# Mutations at a nanobody interface with a Rhizobium DUF6950 protein

The target is a DUF6950 family protein from an unclassified Rhizobium.

Target sequence: MILEEFLEAHHRFRFGGIGGNDCMTFAAAWVKEATGVDVIAHLRGSYSDAVGADIVIQRHGGLIAITDNLLSAHGFQRTRKPCDGDVGIVRIPADLAFGGEAVKEIAAVRWGPLWCGLTPKGGVVRKRMEWVAAWRIAA

Starting nanobody (VHH), numbered sequentially along the chain: QVQLAESGGGLVQPGGSLRLSCSASGGYFGAHNMGWYRQAPGKQRELVASIGDIFDSDTNYADSVKGRFTISRDNVEKRVYLEMNNLKPEDTAVYYCNAELDEDNYWGQGTQVTVSS

Predicted starting complex, target first:
């Protein structure tokens, strides 16, 4: 119920997650809504474009690594069986990628059998996104 | 998985109005793009109106119905509506509700709309 309300909210894309969200801060925004913990608070506004986002991600060892660091620091653990409200790293299809770039990984939120994410082209909900990592959010 | 049921069809005079309703059962209604299609006798099924999923409020209309028909959705009640105003005899058809998610499409049984003087 609360997850569907979050998904229905207006989600403006903004690198750095100030006045909006990007794919990484979108997932963190859900975690904050669900748990009260903003796992990415210290990184909000520290970058403002795709290049800055990539620099931050690579300094932390890649998207899976930064996501794991942010979530595990607050006690959220990996899972092999994602369920409603869990965070995952998914591969988006090329047609949803930024301006025809190669297929990219994004952070996303699980909704039943679906993954929900935020890209510069807007929100996406898909049944057939391949996931490569997931973390349990709900207790 | 999604099952759809249309209602609200009937007989109406030209210039009249009708409101079609589509109720959905099954999971994840908000994830589906929703639409209304129609099929007149001897013609192919055609898109009338569509509305995007939970992330996308954009609507689209066939040129023949723009300004007269309005699609809307209620994700809490799992319903889609088609408000049809200034109806014309050319709007006579069976109207079908559609739900689309990825490669999956689901259809209702249809509701008859007849516009006749």
């Amino acid at each position: 119920m609360i997850l569907e309300e979050f998904l229905e909210a207006h989600h403006r894309f903004r690198f750095g997650g100030i006045g909006g969200n990007d794919c990484m801060t979108f997932a963190a925004a859900w975690v904050k809504e669900a748990t009260g913990v903003d796992v990415i608070a210290h990184l909000r506004g520290s970058y403002s474009d795709a290049v800055g986002a990539d620099i931050v991600i690579q300094r932390h060892g890649g998207l899976i690594a930064i996501t794991d660091n942010l979530l595990s620091a607050h006690g959220f653990q990996r899972t092999r069986k994602p369920c409603d409200g869990d965070v995952g790293i998914v591969r988006i299809p090329a047609d949803l990628a930024f301006g025809g770039e190669a297929v990219k990984e994004i952070a996303a939120v699980r909704w039943g059998p679906l993954w929900c994410g935020l890209t510069p082209k807007g929100g996406v909900v898909r049944k057939r996104m391949e996931w490569v990592a997931a973390w349990r959010i709900a207790a | 998985q999604v099952q759809l049921a249309e209602s609200g069809g009937g007989l109406v005079q030209p210039g009249g109005s009708l409101r079609l309703s589509c109720s959905a059962s099954g999971g994840y209604f908000g994830a589906h793009n929703m639409g209304w299609y129609r099929q007149a006798p001897g013609k192919q099924r055609e898109l009338v109106a569509s509305i995007g999923d939970i992330f996308d409020s954009d609507t689209n209309y066939a040129d023949s119905v723009k300004g007269r028909f309005t699609i809307s959705r209620d994700n809490v009640e799992k319903r889609v509506y088609l408000e049809m105003n200034n109806l014309k005899p050319e709007d006579t058809a069976v109207y079908y509700c559609n739900a689309e998610l990825d490669e999956d499409n689901y259809w209702g049984q249809g509701t008859q709309v007849t516009v006749s003087s």

All structures, and the effect of each sequence change, are inferred from computational predictions rather than measured.

## CDR3 and the basic segment

In round 1, the p.Asp102Gln variant is predicted to bind the target better than the starting design. Binder Asp102, in CDR3, forms a salt bridge with target Arg126 and a hydrogen bond to the backbone of target Lys127. Glutamine gives up the salt bridge, keeps the hydrogen bond and packs against both residues, suggesting that its reach matters more here than charge. This variant becomes the parent sequence, on which further mutations are made.

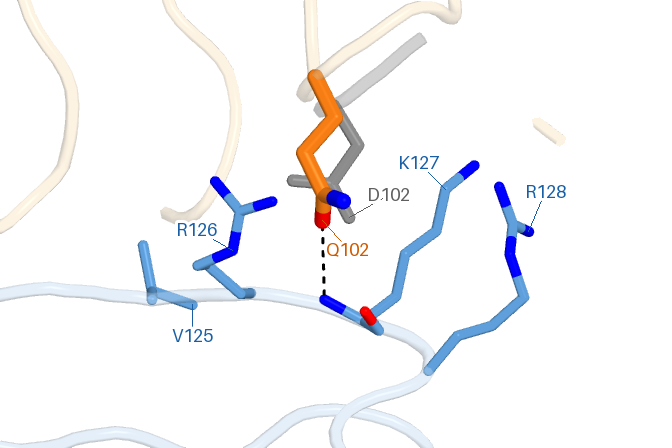
Binder p.Asp102Gln beside target Arg126, Lys127 and Arg128, with the old side chain gray, the new one orange and target residues blue. The close-ups each come from a single predicted structure, whose polar contacts are dashed; the text goes by what most predictions agree on, which may be fewer bonds.

## CDR2 and the hydrophobic patch

Introducing p.Phe55Tyr in round 2 is expected to weaken binding. Binder Phe55, in CDR2, rests on a largely nonpolar patch of target Leu7, Phe26, Cys116, Gly123, Val124 and Val125. Tyrosine hydrogen-bonds to the Leu7 backbone but leaves Phe26 and Cys116, so accommodating its hydroxyl may cost hydrophobic packing. Among other shifts, binder Lys78 gains a salt bridge to target Glu4, while binder Asn75 loses its hydrogen bond to target Glu8. The mutation is dropped.

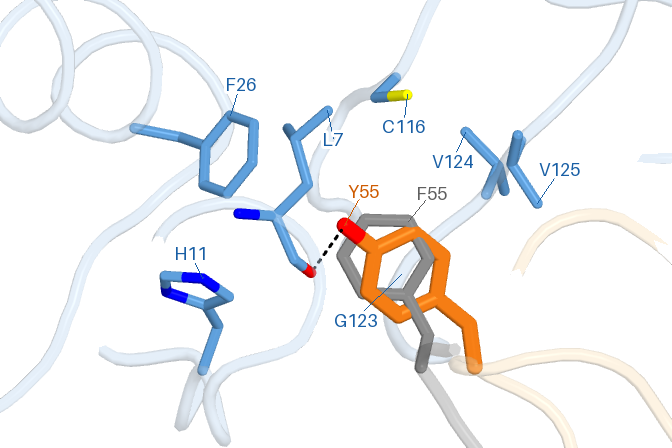
Binder p.Phe55Tyr with target Leu7, Phe26, Cys116 and Gly123 to Val125.

Round 3 tests p.Phe55Leu, which is modelled as a tighter binder than the parent sequence. Leucine retains the patch contacts except target Val124, and binder Ala31 stops packing against target Val125. A smaller, branched hydrocarbon may fit more comfortably than a ring, although the contacts alone do not explain the gain. Leu55 is carried forward.

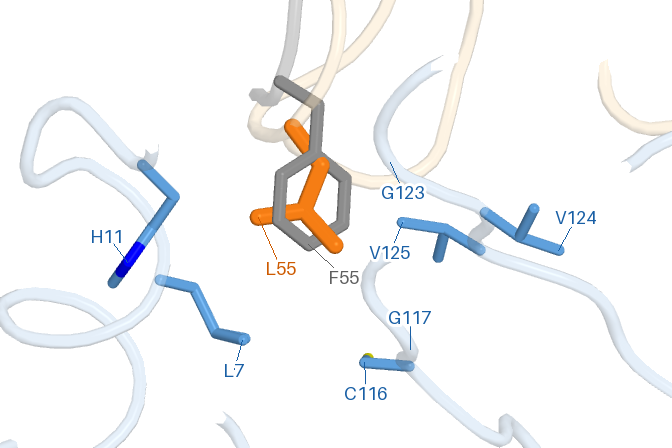
Binder p.Phe55Leu with target Leu7, Cys116 and Gly123 to Val125.

## CDR3 and CDR1 along the target strands

In round 4, p.Gln102Asp + p.Glu103Asp is predicted to bind far worse than the parent sequence. Binder Asp102 keeps the hydrogen bond to the target Lys127 backbone but loses glutamine's packing. Binder Glu103 forms a salt bridge with target Arg128, whereas the shorter Asp103 finds no stable partner. Binder Leu55 also loses target Phe26. Shortening both CDR3 side chains may leave the loop poorly engaged, but this round cannot separate their effects. Neither is kept.

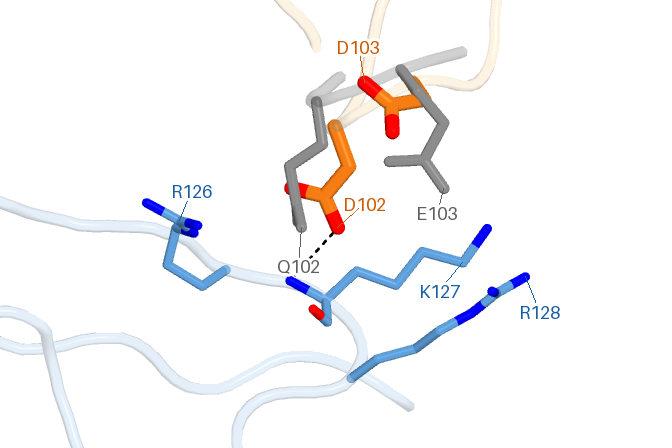
Binder p.Gln102Asp + p.Glu103Asp with target Arg126, Lys127 and Arg128.

With p.Gly30Leu + p.Gln102Asp in round 5, binding is expected to weaken. In CDR1, binder Leu30 packs against target Trp111, which glycine only grazes. Binder Asp102 keeps glutamine's contacts and adds a salt bridge to target Arg126 and a hydrogen bond to the target Arg128 backbone. Elsewhere, binder Ile54 gains target Trp111 and binder Asn75 loses its packing against target Glu8. These mostly richer contacts do not account for the decline, and the parent sequence stands.

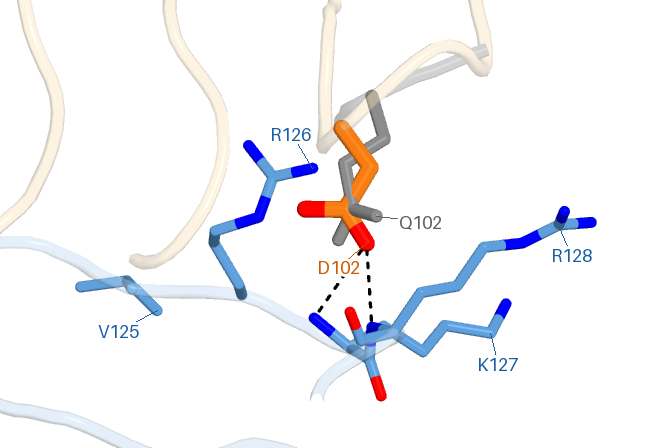
Binder p.Gln102Asp with target Val125 to Arg128.

Round 6 combines p.Tyr28Ala + p.Asp104Gln, giving a much looser predicted binder. In the parent sequence, Tyr28 of CDR1 lies across target Trp111, Gly112, Pro113 and Leu114, and Asp104 of CDR3 forms a salt bridge with target Lys127. The variant cannot be placed reliably on the target. Loss of the ring, the charge or both could be responsible, and both mutations are discarded.

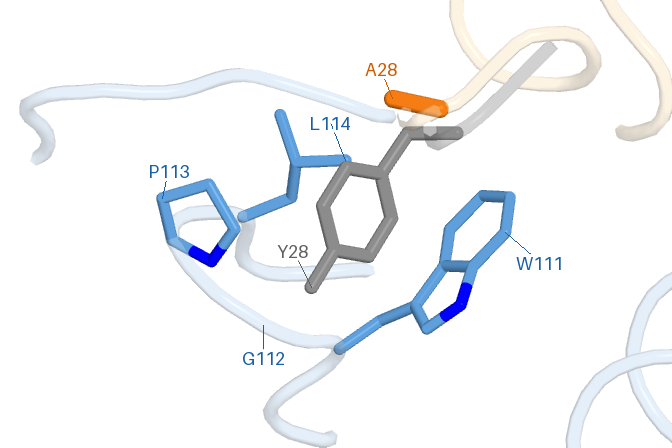
Binder p.Tyr28Ala, overlaid on the earlier design's pose, with target Trp111 to Leu114.

Next to the parent sequence, the p.Asp104Glu variant of round 7 is predicted to bind about equally well. The longer acid preserves the salt bridge with target Lys127 and also reaches target Arg128. The additional pairing brings no evident benefit, perhaps because a more flexible side chain costs more to hold in place. The binder retains Asp104.

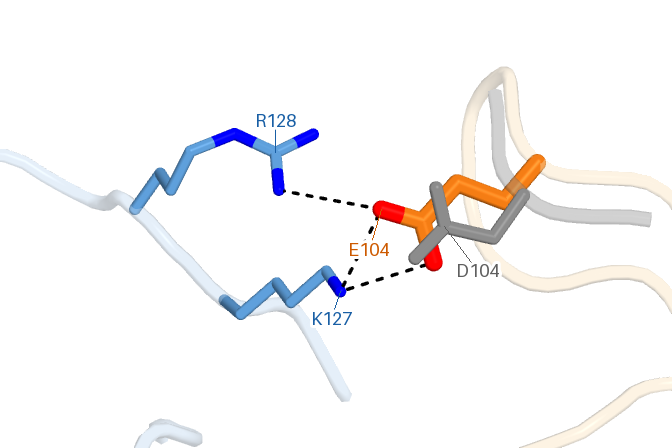
Binder p.Asp104Glu with target Lys127 and Arg128.

When p.Gln102Asp is introduced alone in round 8, computed binding weakens sharply. Aspartate keeps the packing against target Arg126 and Lys127 and the backbone hydrogen bond, and it restores the Arg126 salt bridge. The contacts therefore do not explain the loss, though it agrees with round 1. One possibility is that stripping water from the carboxylate costs more than the bridge returns. Binder Gln102 stays. The milder decline in round 5 hints that p.Gly30Leu partly offsets this reversion.

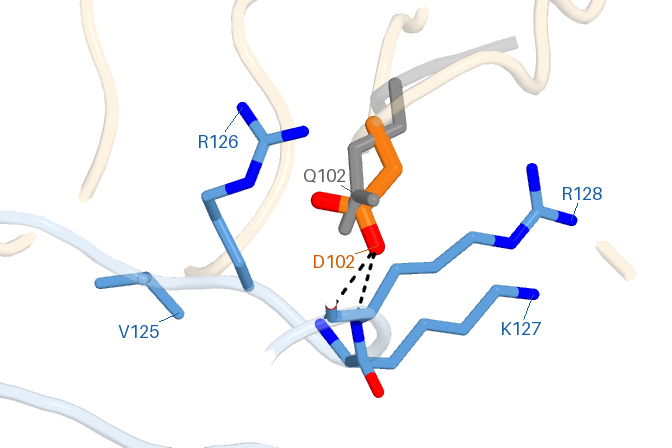
Binder p.Gln102Asp beside target Val125, Arg126, Lys127 and Arg128.

Round 9 tests p.Tyr28Ser, which is modelled as far looser than the parent sequence. Where tyrosine covers target Trp111 through Leu114, serine only brushes Pro113 and Leu114. Binder Leu55 also loses contact with target Phe26. This single mutation suggests that a small polar group cannot replace the broad ring on this nonpolar surface, and the binder keeps Tyr28.

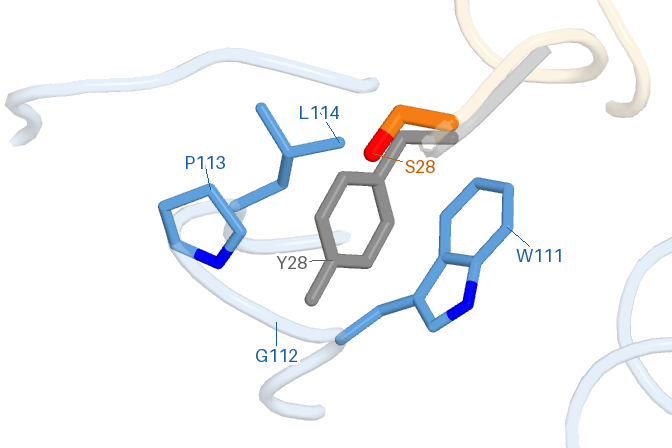
Binder p.Tyr28Ser with target Trp111, Gly112, Pro113 and Leu114.

## CDR2 at the target helix and neighboring strands

In round 10, the p.Leu55Gln variant is predicted to bind far worse than the parent sequence. Leucine contacts target Leu7, Phe26, Cys116, Gly123 and Val125, whereas the glutamine variant has no dependable bound arrangement. The side chains are broadly similar in size, so the polar amide is the likely problem, in line with the hydroxyl in round 2. Binder Leu55 remains.

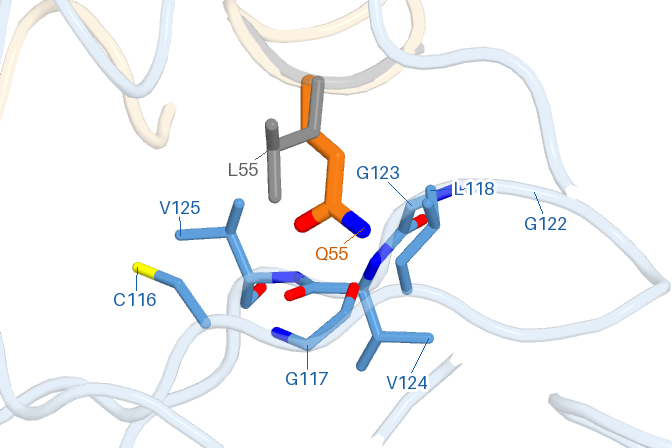
Binder p.Leu55Gln, overlaid on the earlier design's pose, with target Cys116 to Leu118 and Gly122 to Val125.

Introducing p.Ile54Ala + p.Asp104Asn in round 11 is expected to weaken binding greatly. Binder Ile54 packs against Leu7 and Glu8 on a target helix, and alanine removes most of that side chain. Asparagine removes the charge that pairs binder Asp104 with target Lys127. The resulting complex is too uncertain to interpret, and neither mutation can be singled out. Both are dropped.

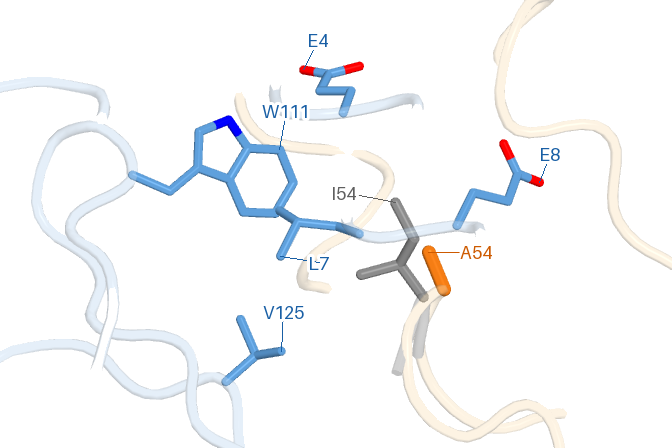
Binder p.Ile54Ala, overlaid on the earlier design's pose, with target Glu4, Leu7, Glu8 and Trp111.

Round 12 pairs p.Asp56Glu + p.Asp104Gly, and the predicted binder is again much looser. In the parent sequence, Asp56 of CDR2 only skims target Lys121 and Gly123, and no reliable placement shows what the longer glutamate does. Glycine at binder position 104 cannot form the salt bridge to target Lys127 and may make CDR3 more mobile. Either mutation could contribute, and neither is retained.

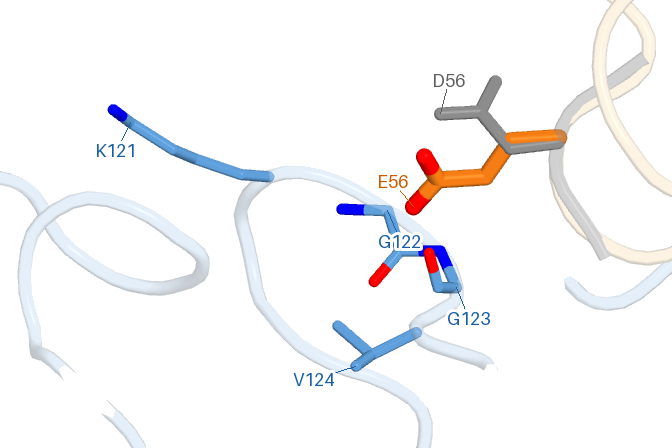
Binder p.Asp56Glu, overlaid on the earlier design's pose, with target Lys121 to Val124.

## Packing across the three loops

In round 13, p.Leu101Phe is predicted to bind worse than the parent sequence. Binder Leu101, in CDR3, packs against target Lys127, while phenylalanine also reaches target Leu114, Val125 and Arg126. The wider contact does not explain the result, though the rigid ring may crowd the loop. Leucine is kept.

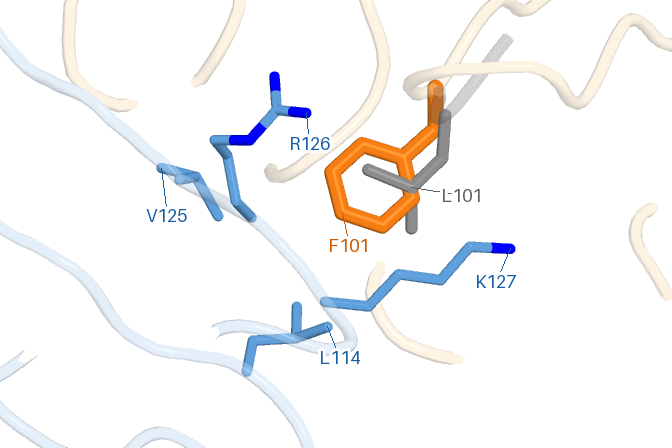
Binder p.Leu101Phe with target Leu114, Val125, Arg126 and Lys127.

With p.Ile54Glu in round 14, computed binding falls steeply. Isoleucine lies against target Leu7 and Glu8, but the glutamate variant yields no trustworthy complex. A carboxylate here would probably lose hydrophobic packing and be repelled by target Glu8 and nearby Glu4. The binder retains Ile54.

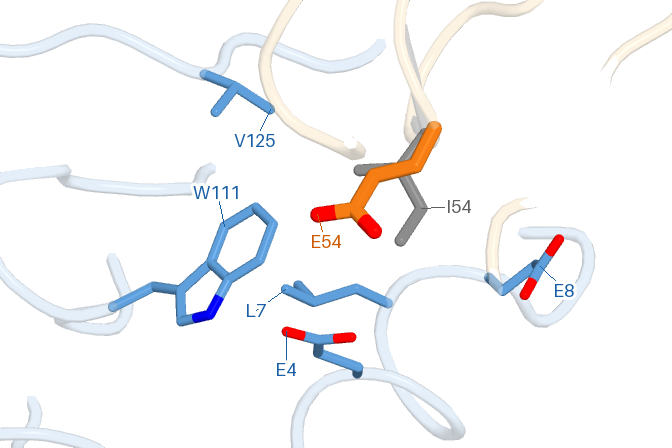
Binder p.Ile54Glu, overlaid on the earlier design's pose, with target Glu4, Leu7, Glu8 and Trp111.

Round 15 tests p.Tyr28Phe + p.Gln102Leu, modelled as far looser than the parent sequence. Phenylalanine removes the hydroxyl from the ring that covers target Trp111 to Leu114, and leucine removes the amide beside target Arg126 and Lys127. Either polar group may matter, but the variant's position on the target is unresolved and neither mutation is tested alone. The pair is discarded.

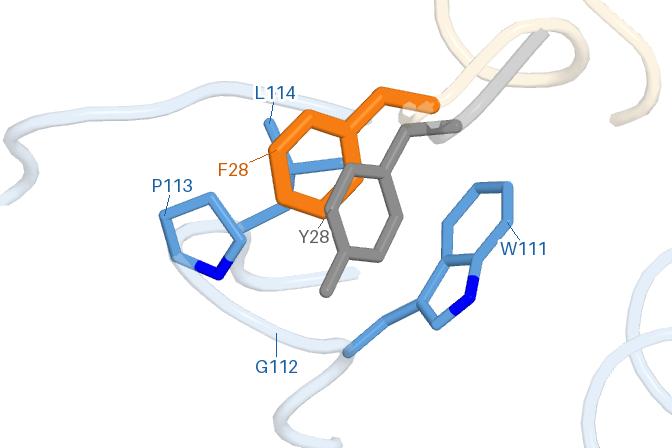
Binder p.Tyr28Phe, overlaid on the earlier design's pose, with target Trp111 to Leu114.

In round 16, p.His32Tyr + p.Asp56Asn is predicted to bind better than the parent sequence. Binder Asn56 packs against target Gly123 and hydrogen-bonds to its backbone, where aspartate makes only glancing contact. Binder position 32, in CDR1, has no lasting target contact as either residue, although neighboring Ala31 gains packing against target Leu114. The new amide, an indirect adjustment of CDR1 or both may underlie the gain. Both mutations are carried forward.

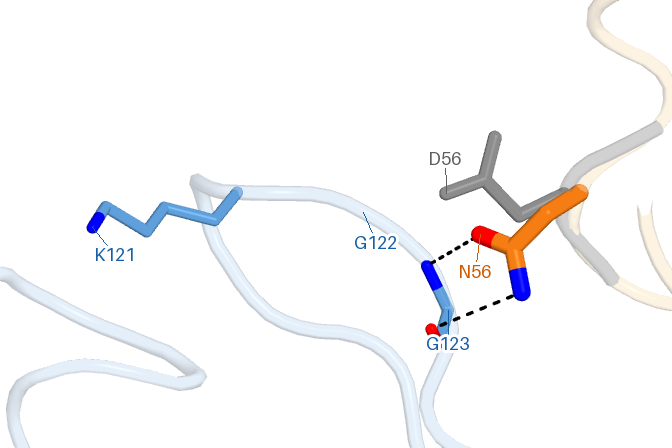
Binder p.Asp56Asn with target Lys121, Gly122 and Gly123.

## The complete interface

The best design overall carries p.His32Tyr + p.Phe55Leu + p.Asp56Asn + p.Asp102Gln. It is predicted to bind far better than the starting nanobody, and its interface is modelled with confidence.

Final sequence: QVQLAESGGGLVQPGGSLRLSCSASGGYFGAYNMGWYRQAPGKQRELVASIGDILNSDTNYADSVKGRFTISRDNVEKRVYLEMNNLKPEDTAVYYCNAELQEDNYWGQGTQVTVSS

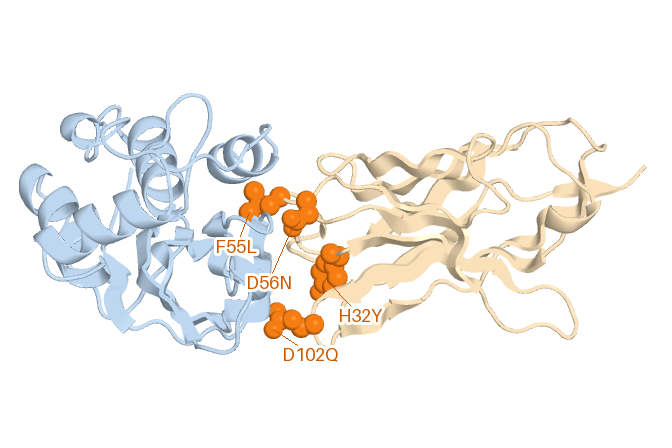
The whole final complex, with the target pale blue, the binder pale orange and side chains that differ from the start as orange spheres.

The predictions favor a binder that covers the target's nonpolar surface with CDR1 and CDR2. Binder Tyr28 supplies a broad ring over target Trp111 to Leu114, assisted by binder Ala31. Binder Ile54 offers a hydrophobic side chain to the target helix, and position 55 does best with leucine on the patch around target Leu7, Phe26 and Cys116.

Around this core, the favored binder places neutral amides by the target backbone: Gln102 at target Lys127 and, less certainly, Asn56 at target Gly123. Framework Asn75 hydrogen-bonds to target Glu8. Binder Glu103 and Asp104 pair with target Arg128 and Lys127, respectively. Either acid serves at 104, and every variant lacking one there fares far worse, though always alongside another mutation.

The predictions disfavor a small residue at binder position 28, an acid at 54, tyrosine or glutamine at 55, phenylalanine at 101 and aspartate at 102. Extra contacts or salt bridges do not by themselves improve predicted binding to this target.